# Mutating a helical minibinder against a DUF2442 domain

The starting design was a 67-residue minibinder of four helices, directed at a DUF2442 domain-containing protein from Phaeodactylibacter sp.

Target sequence: MGIPLFLKIASIESIEGYTVRLKFNNGEVRAVDFQQFFSRERKYERTLLEDFEKFSQMEVVNGTLTWLCLGITIKDDQGREGFYAFNIDPRKLYDFGAPGEEVG

Starting design: QSLKEEIDQEVKLIFKNAFILKNGHEEQALAIQSDERKEIILLAAKYLKKKSEEDVKKMIKEILKKQ

Predicted starting complex, target first:
């Protein structure tokens, strides 16, 4: 089986400190060490590295890894506000991650 | 999930980031995105300055169909 047309996260398998095991829609599990993946030079990534409680609130939303506690509010041309949560392209996570053990 | 549904989902994700970028939030829109996705996000944000949301979503969809 090859990689699907658009790689997506199916589920978060475990969160152990800043190492997270993610299951992807191709059936593979990857372990991502966010202390290596994130950059302290970028605001949201630094915030998550400095606040484990917020980091641990990650969710899968539309196949992306998303933090609903972080983001920006944008007002459209009609004055309506929308909240846009911080999320991560699952392909970046897959390419960075190491093969992980599945837990039965 | 059908190919059509996969493409439609990807259009939504790219459009959302293009909207974020158009509104001046470059770091959030582009950080931690694949190079291929970044290229489409940048193009879509440029078009959002002059085209309707519907037209931009159609443009994104056509690009993705050719990949």
């Amino acid at each position: 089986m090859g990689i699907p047309l658009f790689l997506k996260i199916a589920s978060i398998e475990s969160i152990e400190g800043y190492t997270v095991r993610l299951k992807f829609n191709n059936g593979e599990v990857r372990a991502v060490d966010f202390q290596q993946f994130f950059s302290r030079e970028r605001k949201y990534e630094r915030t998550l590295l400095e606040d484990f409680e917020k980091f641990s609130q990650m969710e899968v939303v539309n196949g992306t890894l998303t933090w609903l506690c972080l983001g920006i509010t944008i007002k459209d041309d009609q004055g309506r506000e929308g909240f846009y949560a911080f999320n991560i392209d699952p392909r970046k996570l897959y390419d960075f991650g190491a093969p992980g053990e599945e837990v039965g | 999930q059908s190919l059509k549904e996969e493409i439609d989902q990807e259009v939504k994700l790219i459009f959302k980031n293009a909207f974020i970028l158009k509104n001046g939030h470059e770091e959030q829109a582009l950080a931690i995105q694949s190079d291929e996705r970044k290229e489409i996000i940048l193009l879509a944000a440029k078009y959002l300055k002059k085209k309707s949301e519907e037209d931009v979503k159609k443009m994104i969809k056509e690009i993705l169909k050719k990949q």

The binder's first helix ran from the target's L5 and F6, past K8, N62 and T64, to the strand residues I74 and Y84. Its second helix and the following loop lay against the target's Y44, E45 and the stretch from F86 to K92, where binder residues S34 and R37 held the target's D89 through hydrogen bonds and a salt bridge.

Every structure and binding outcome here was computed, and none was measured. Each round made one mutation in the binder and compared the variant with the reference, the best design up to that point.

## Round 1: L13F

Binder L13, in the first helix, rested against the target's T64 and was replaced by the larger, aromatic phenylalanine. The L13F variant, set against the reference, was predicted to be a weaker binder.

F13 still met T64. Farther away, binder A31 gained contact with the target's R42, while binder I32 lost the target's F38 and K92. The rigid ring may have shifted how the binder sat, and leucine was kept.

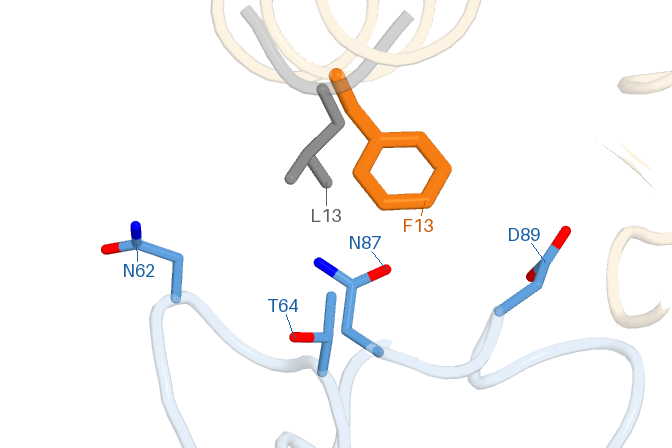
L13F near target residues N62, T64, N87 and D89, with the old side chain gray, the new one orange and the target's residues blue. Only one of the repeated predictions is pictured each time, with dashes for its possible hydrogen bonds; only those that persist from model to model count as bonds in the text.

## Round 2: I32N

Binder I32, in the loop after the second helix, touched the target's F37, F38, E45, F86, I88 and K92, and its backbone hydrogen-bonded to that of D89. When it became asparagine, predicted binding improved.

N32 kept F37, I88 and the backbone bond, gave up F38, F86 and K92, and formed a hydrogen bond to E45. This site mixes hydrophobic and charged groups, so an amide able to satisfy a carboxylate probably suited it better than a pure hydrocarbon. I32N became the reference.

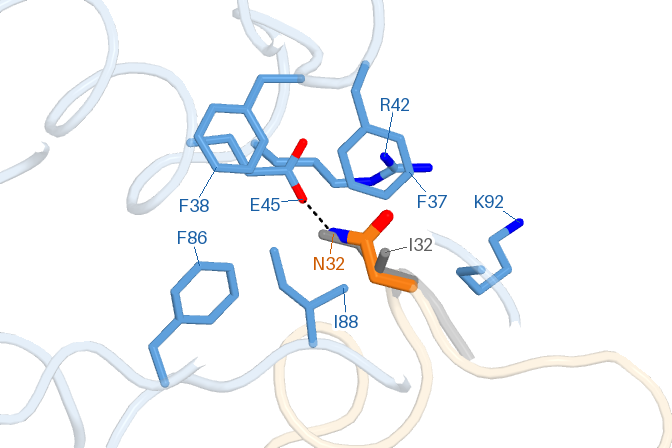
I32N among target residues F37, F38, R42, E45, F86, I88 and K92.

## Round 3: I7L

Binder I7, in the first helix, now lay against the target's L5 and was exchanged for its isomer, leucine. Benchmarked against the reference, the variant ranked about equally for predicted binding.

L7 touched the target's F6 instead, while binder E6 lost that ring and binder I20 gained the target's I74. One hydrophobic contact apparently stood in for another, and isoleucine stayed.

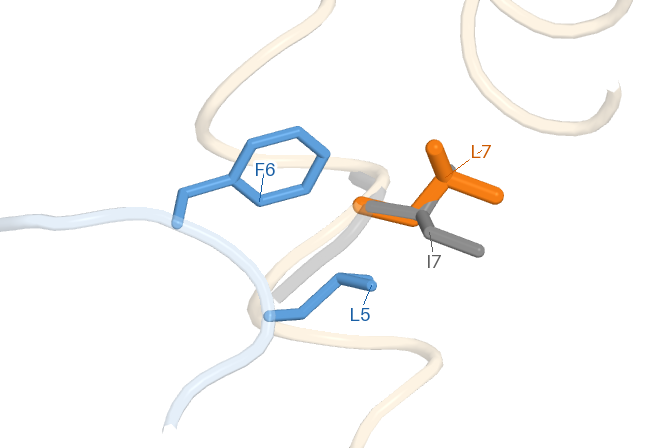
I7L beside target residues L5 and F6.

## Round 4: N32E

Binder N32, hydrogen-bonded to the target's E45 and touching F37 and I88, was changed to glutamate. The variant was modelled as a roughly equivalent binder.

E32 retained F37, I88 and the backbone bond to D89, and formed salt bridges with the target's R42 and K92. It also brought a negative charge close to E45, so attraction and repulsion may have cancelled. The reference kept N32.

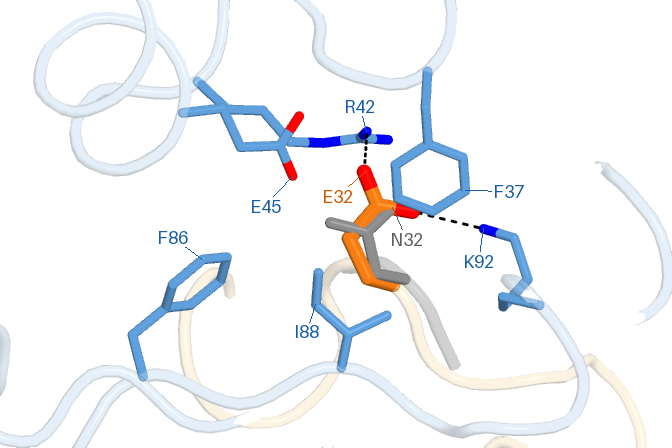
N32E among target residues F37, R42, E45, F86, I88 and K92.

## Round 5: E10R

Binder E10, in the first helix, leaned on the target's F6. Arginine reversed its charge, and computed binding worsened.

R10 still touched F6. Binder Q1 and E6 gained polar contacts with the target's K8, but binder Q28 lost its hydrogen bond to the backbone of the target's A85. A positive charge may be unwelcome near the target's R91, although the contacts did not establish a cause. E10 was retained.

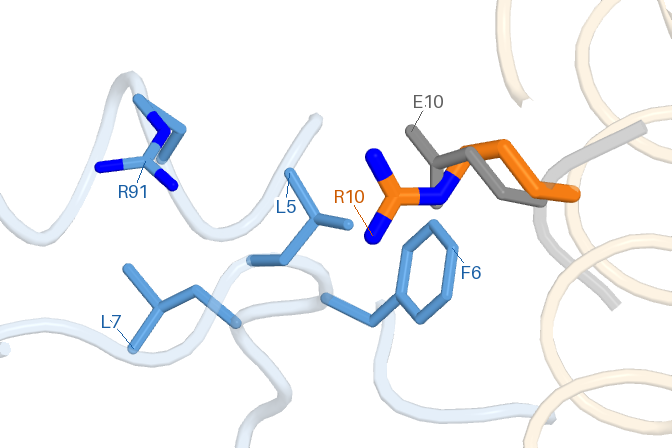
E10R near target residues L5, F6, L7 and R91.

## Round 6: Q9D

Binder Q9, in the first helix, hydrogen-bonded to the target's K8 and was mutated to aspartate. Compared with the reference, Q9D ranked about level for predicted binding.

The hydrogen bond became a salt bridge to the same lysine. Charge pairs at a protein surface often add little, because both partners must shed water to meet, and that may have applied here. Glutamine remained.

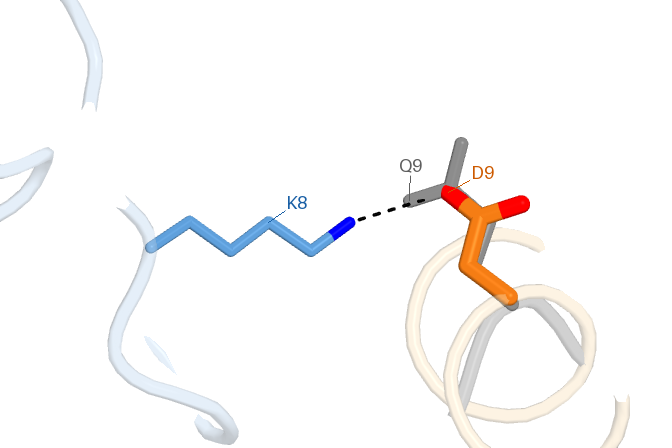
Q9D beside the target's K8.

## Round 7: K16Q

Binder K16, midway along the first helix, lay against the target's Y84 and was replaced by the shorter, neutral glutamine. The K16Q variant was predicted to be a stronger binder than the reference.

Q16 only grazed Y84, but binder I20 reached the target's I72 and binder Q28 recovered a hydrogen bond to the target's Y44. Removing a long, charged side chain may have let the neighbouring residues settle more closely. K16Q was carried forward alongside I32N.

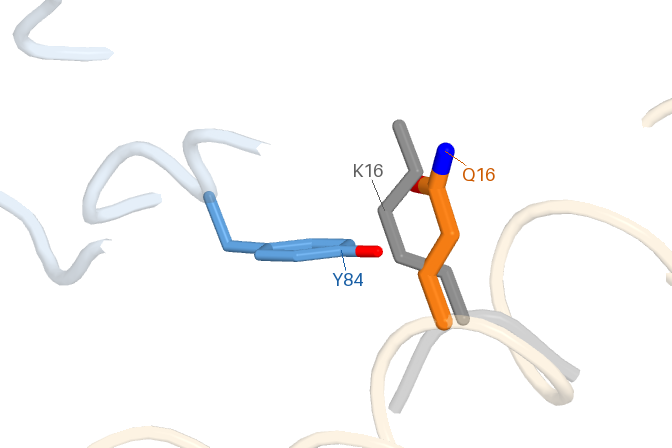
K16Q beside the target's Y84.

## Round 8: N32G

Binder N32 touched the target's F37 and I88 and hydrogen-bonded to E45. With glycine in its place, predicted binding worsened.

Only the backbone bond to the target's D89 survived. Taken with isoleucine and glutamate, this suggested that the site rewarded a side chain combining nonpolar contact with a polar partnership. Glycine offered neither and may also have loosened the loop, so N32 stayed.

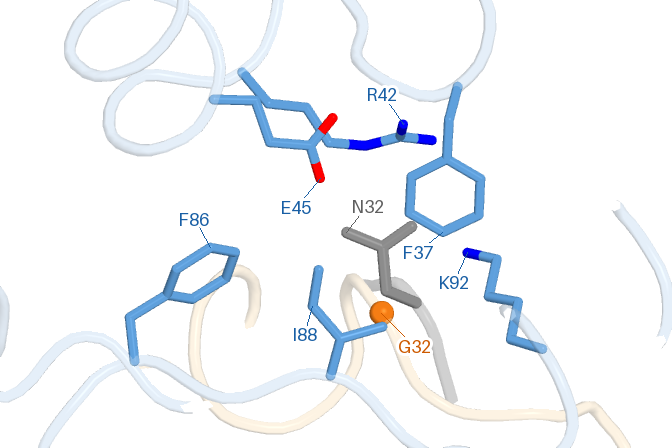
N32G among target residues F37, R42, E45, F86, I88 and K92.

## Round 9: L3W

Binder L3, at the start of the first helix, touched the target's L5 and was enlarged to tryptophan. Against the reference, the variant ranked about equally for computed binding.

W3 met L5 and found no other partner. At this edge of the interface, much of the indole probably remained in solvent. The mutation was not adopted.

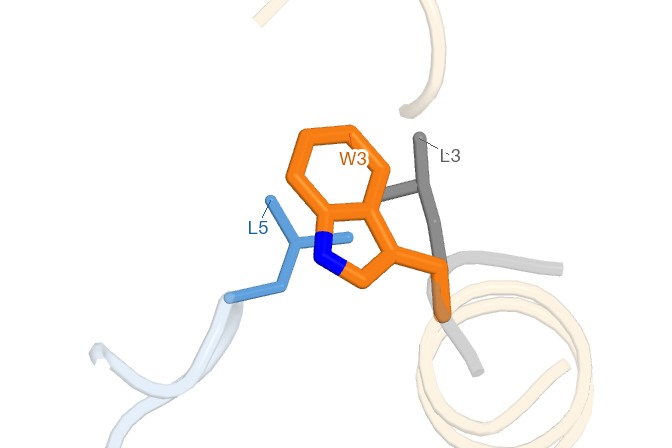
L3W beside the target's L5.

## Round 10: L64I

Binder L64, in the fourth helix, contacted the target's F6 and was changed to isoleucine. The variant was expected to bind about as well as the reference.

I64 preserved the contact, suggesting that the ring needed a hydrophobic neighbour but was indifferent to where that neighbour branched. Leucine was kept.

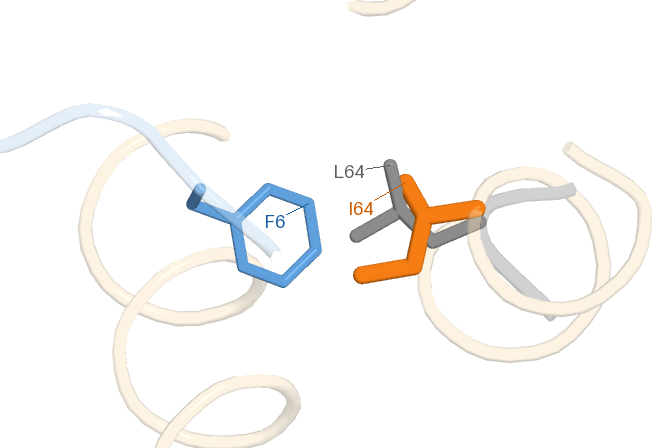
L64I beside the target's F6.

## Round 11: Q9Y

Binder Q9 hydrogen-bonded to the target's K8 and, in this reference, also touched N62. On mutation to tyrosine, modelled binding worsened.

Y9 lay against K8 without the hydrogen bond and no longer reached N62. Since glutamine and aspartate had both made polar contact with the lysine, losing that partnership was the likely cost. Q9 was retained.

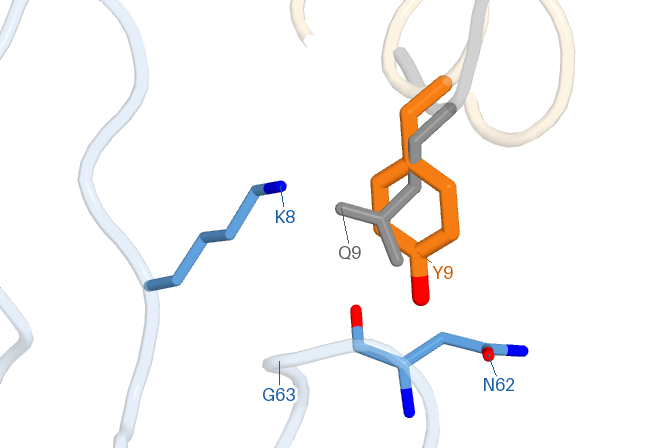
Q9Y near target residues K8, N62 and G63.

## Round 12: A31M

Binder A31, in the loop after the second helix, touched the target's R42 and was lengthened to methionine. Benchmarked against the reference, A31M ranked about the same for predicted binding.

M31 stayed against R42, and its backbone gained a hydrogen bond to the target's K92. The longer side chain found no new partner, which may explain why it brought no advantage. Alanine remained.

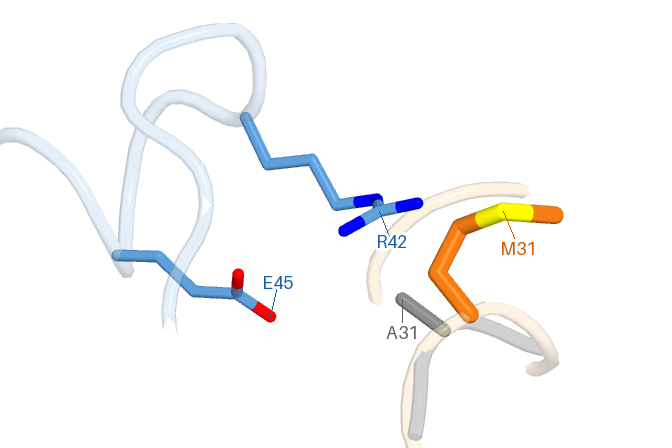
A31M near target residues R42 and E45.

## Round 13: L3F

Binder L3, still against the target's L5, was mutated to phenylalanine. The variant was predicted to be a roughly equivalent binder.

Like leucine and tryptophan, F3 touched only L5. Side-chain size seemed to matter little here, and the reference was unchanged.

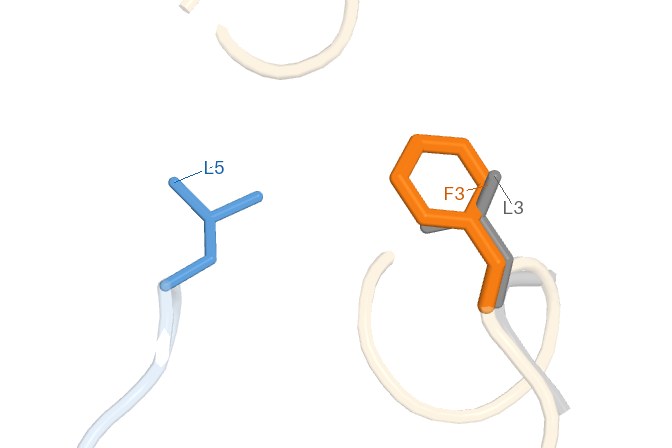
L3F beside the target's L5.

## Round 14: K12Q

Binder K12, in the first helix, only brushed the target's N62. When it became glutamine, computed binding held about steady.

Q12 made no lasting contact with the target. The same substitution had improved the prediction at position 16, but here it probably lay too far out to influence the interface. K12 stayed.

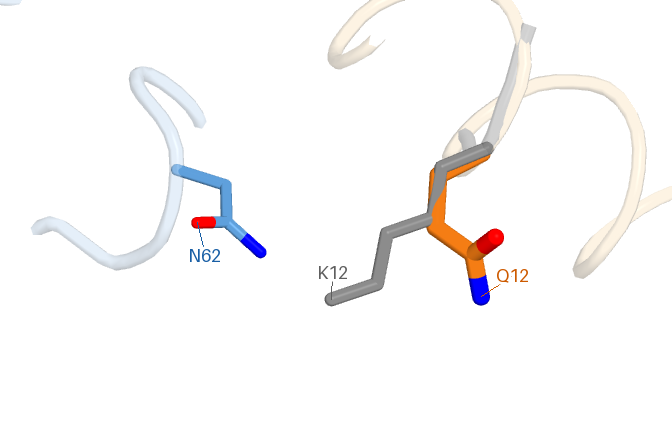
K12Q near the target's N62.

## Round 15: N23D

Binder N23, at the end of the first helix, rested on the target's I74 and was replaced by aspartate, similar in shape but charged. The variant ranked below the reference for predicted binding.

D23 still met I74, while binder Q28 lost its hydrogen bond to the target's Y44. A carboxylate is costly to dehydrate against a hydrophobic side chain, which may account for the result. N23 was kept.

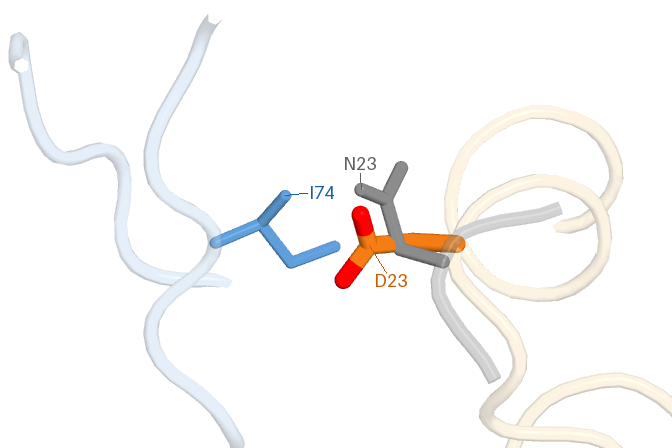
N23D beside the target's I74.

## Round 16: Q28L

Binder Q28, in the second helix, touched the target's Y44 and I72 and hydrogen-bonded to Y44 and to the backbone of Y84 and A85. It was mutated to leucine. Set against the reference, the variant was predicted to be a stronger binder.

L28 gave up those hydrogen bonds and nestled among the target's Y44, I72, Y84 and F86. Binder E27 gained contact with the target's K43 and Y44, including a hydrogen bond to the Y44 backbone, although binder I20 lost I72. In this largely aromatic pocket, burying a hydrophobic side chain was probably worth more than the amide's bonds. Q28L was adopted.

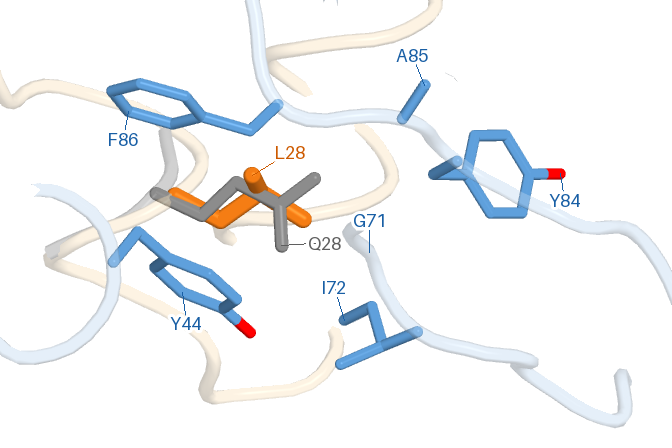
Q28L among target residues Y44, G71, I72, Y84, A85 and F86.

## The final design

The best design combined K16Q, Q28L and I32N. It ranked far above the start for predicted binding, and its interface was modelled with confidence.

Final design: QSLKEEIDQEVKLIFQNAFILKNGHEELALANQSDERKEIILLAAKYLKKKSEEDVKKMIKEILKKQ

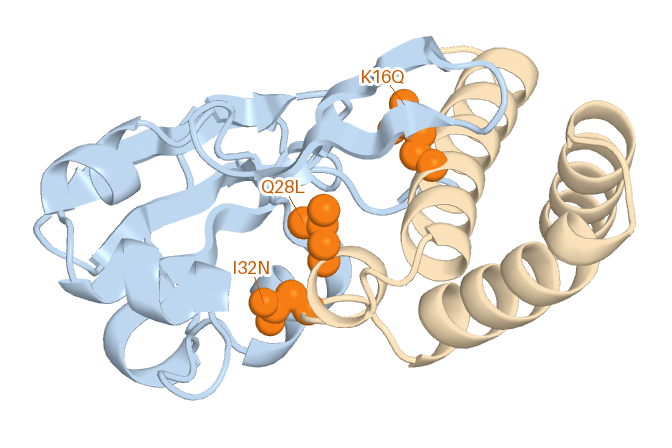
The whole final complex, with the target pale blue, the binder pale orange and the side chains that differ from the start as orange spheres.

## What this target wants from a binder

The predictions favored leucine at binder position 28, in the pocket formed by the target's Y44, I72, Y84 and F86. At position 32 they favored a polar side chain able to touch the target's I88 while pairing with a nearby charge, with glutamate doing about as well as asparagine. Near the target's Y84, they preferred glutamine to lysine at position 16.

Binder F19, I20 and H25 covered the strand surface around the target's I74, E27 met R42 through Y44, and S34 and R37 held D89. These residues carried much of the modelled interface, but none was varied. Positions 3, 7 and 64 accepted the other hydrophobic residues tried, and positions 12 and 31 were also tolerant.

Finally, the predictions favored a polar partner for the target's K8 at position 9 and a neutral residue against its I74 at position 23. They disfavored tyrosine at 9, arginine at 10, phenylalanine at 13, aspartate at 23 and glycine at 32.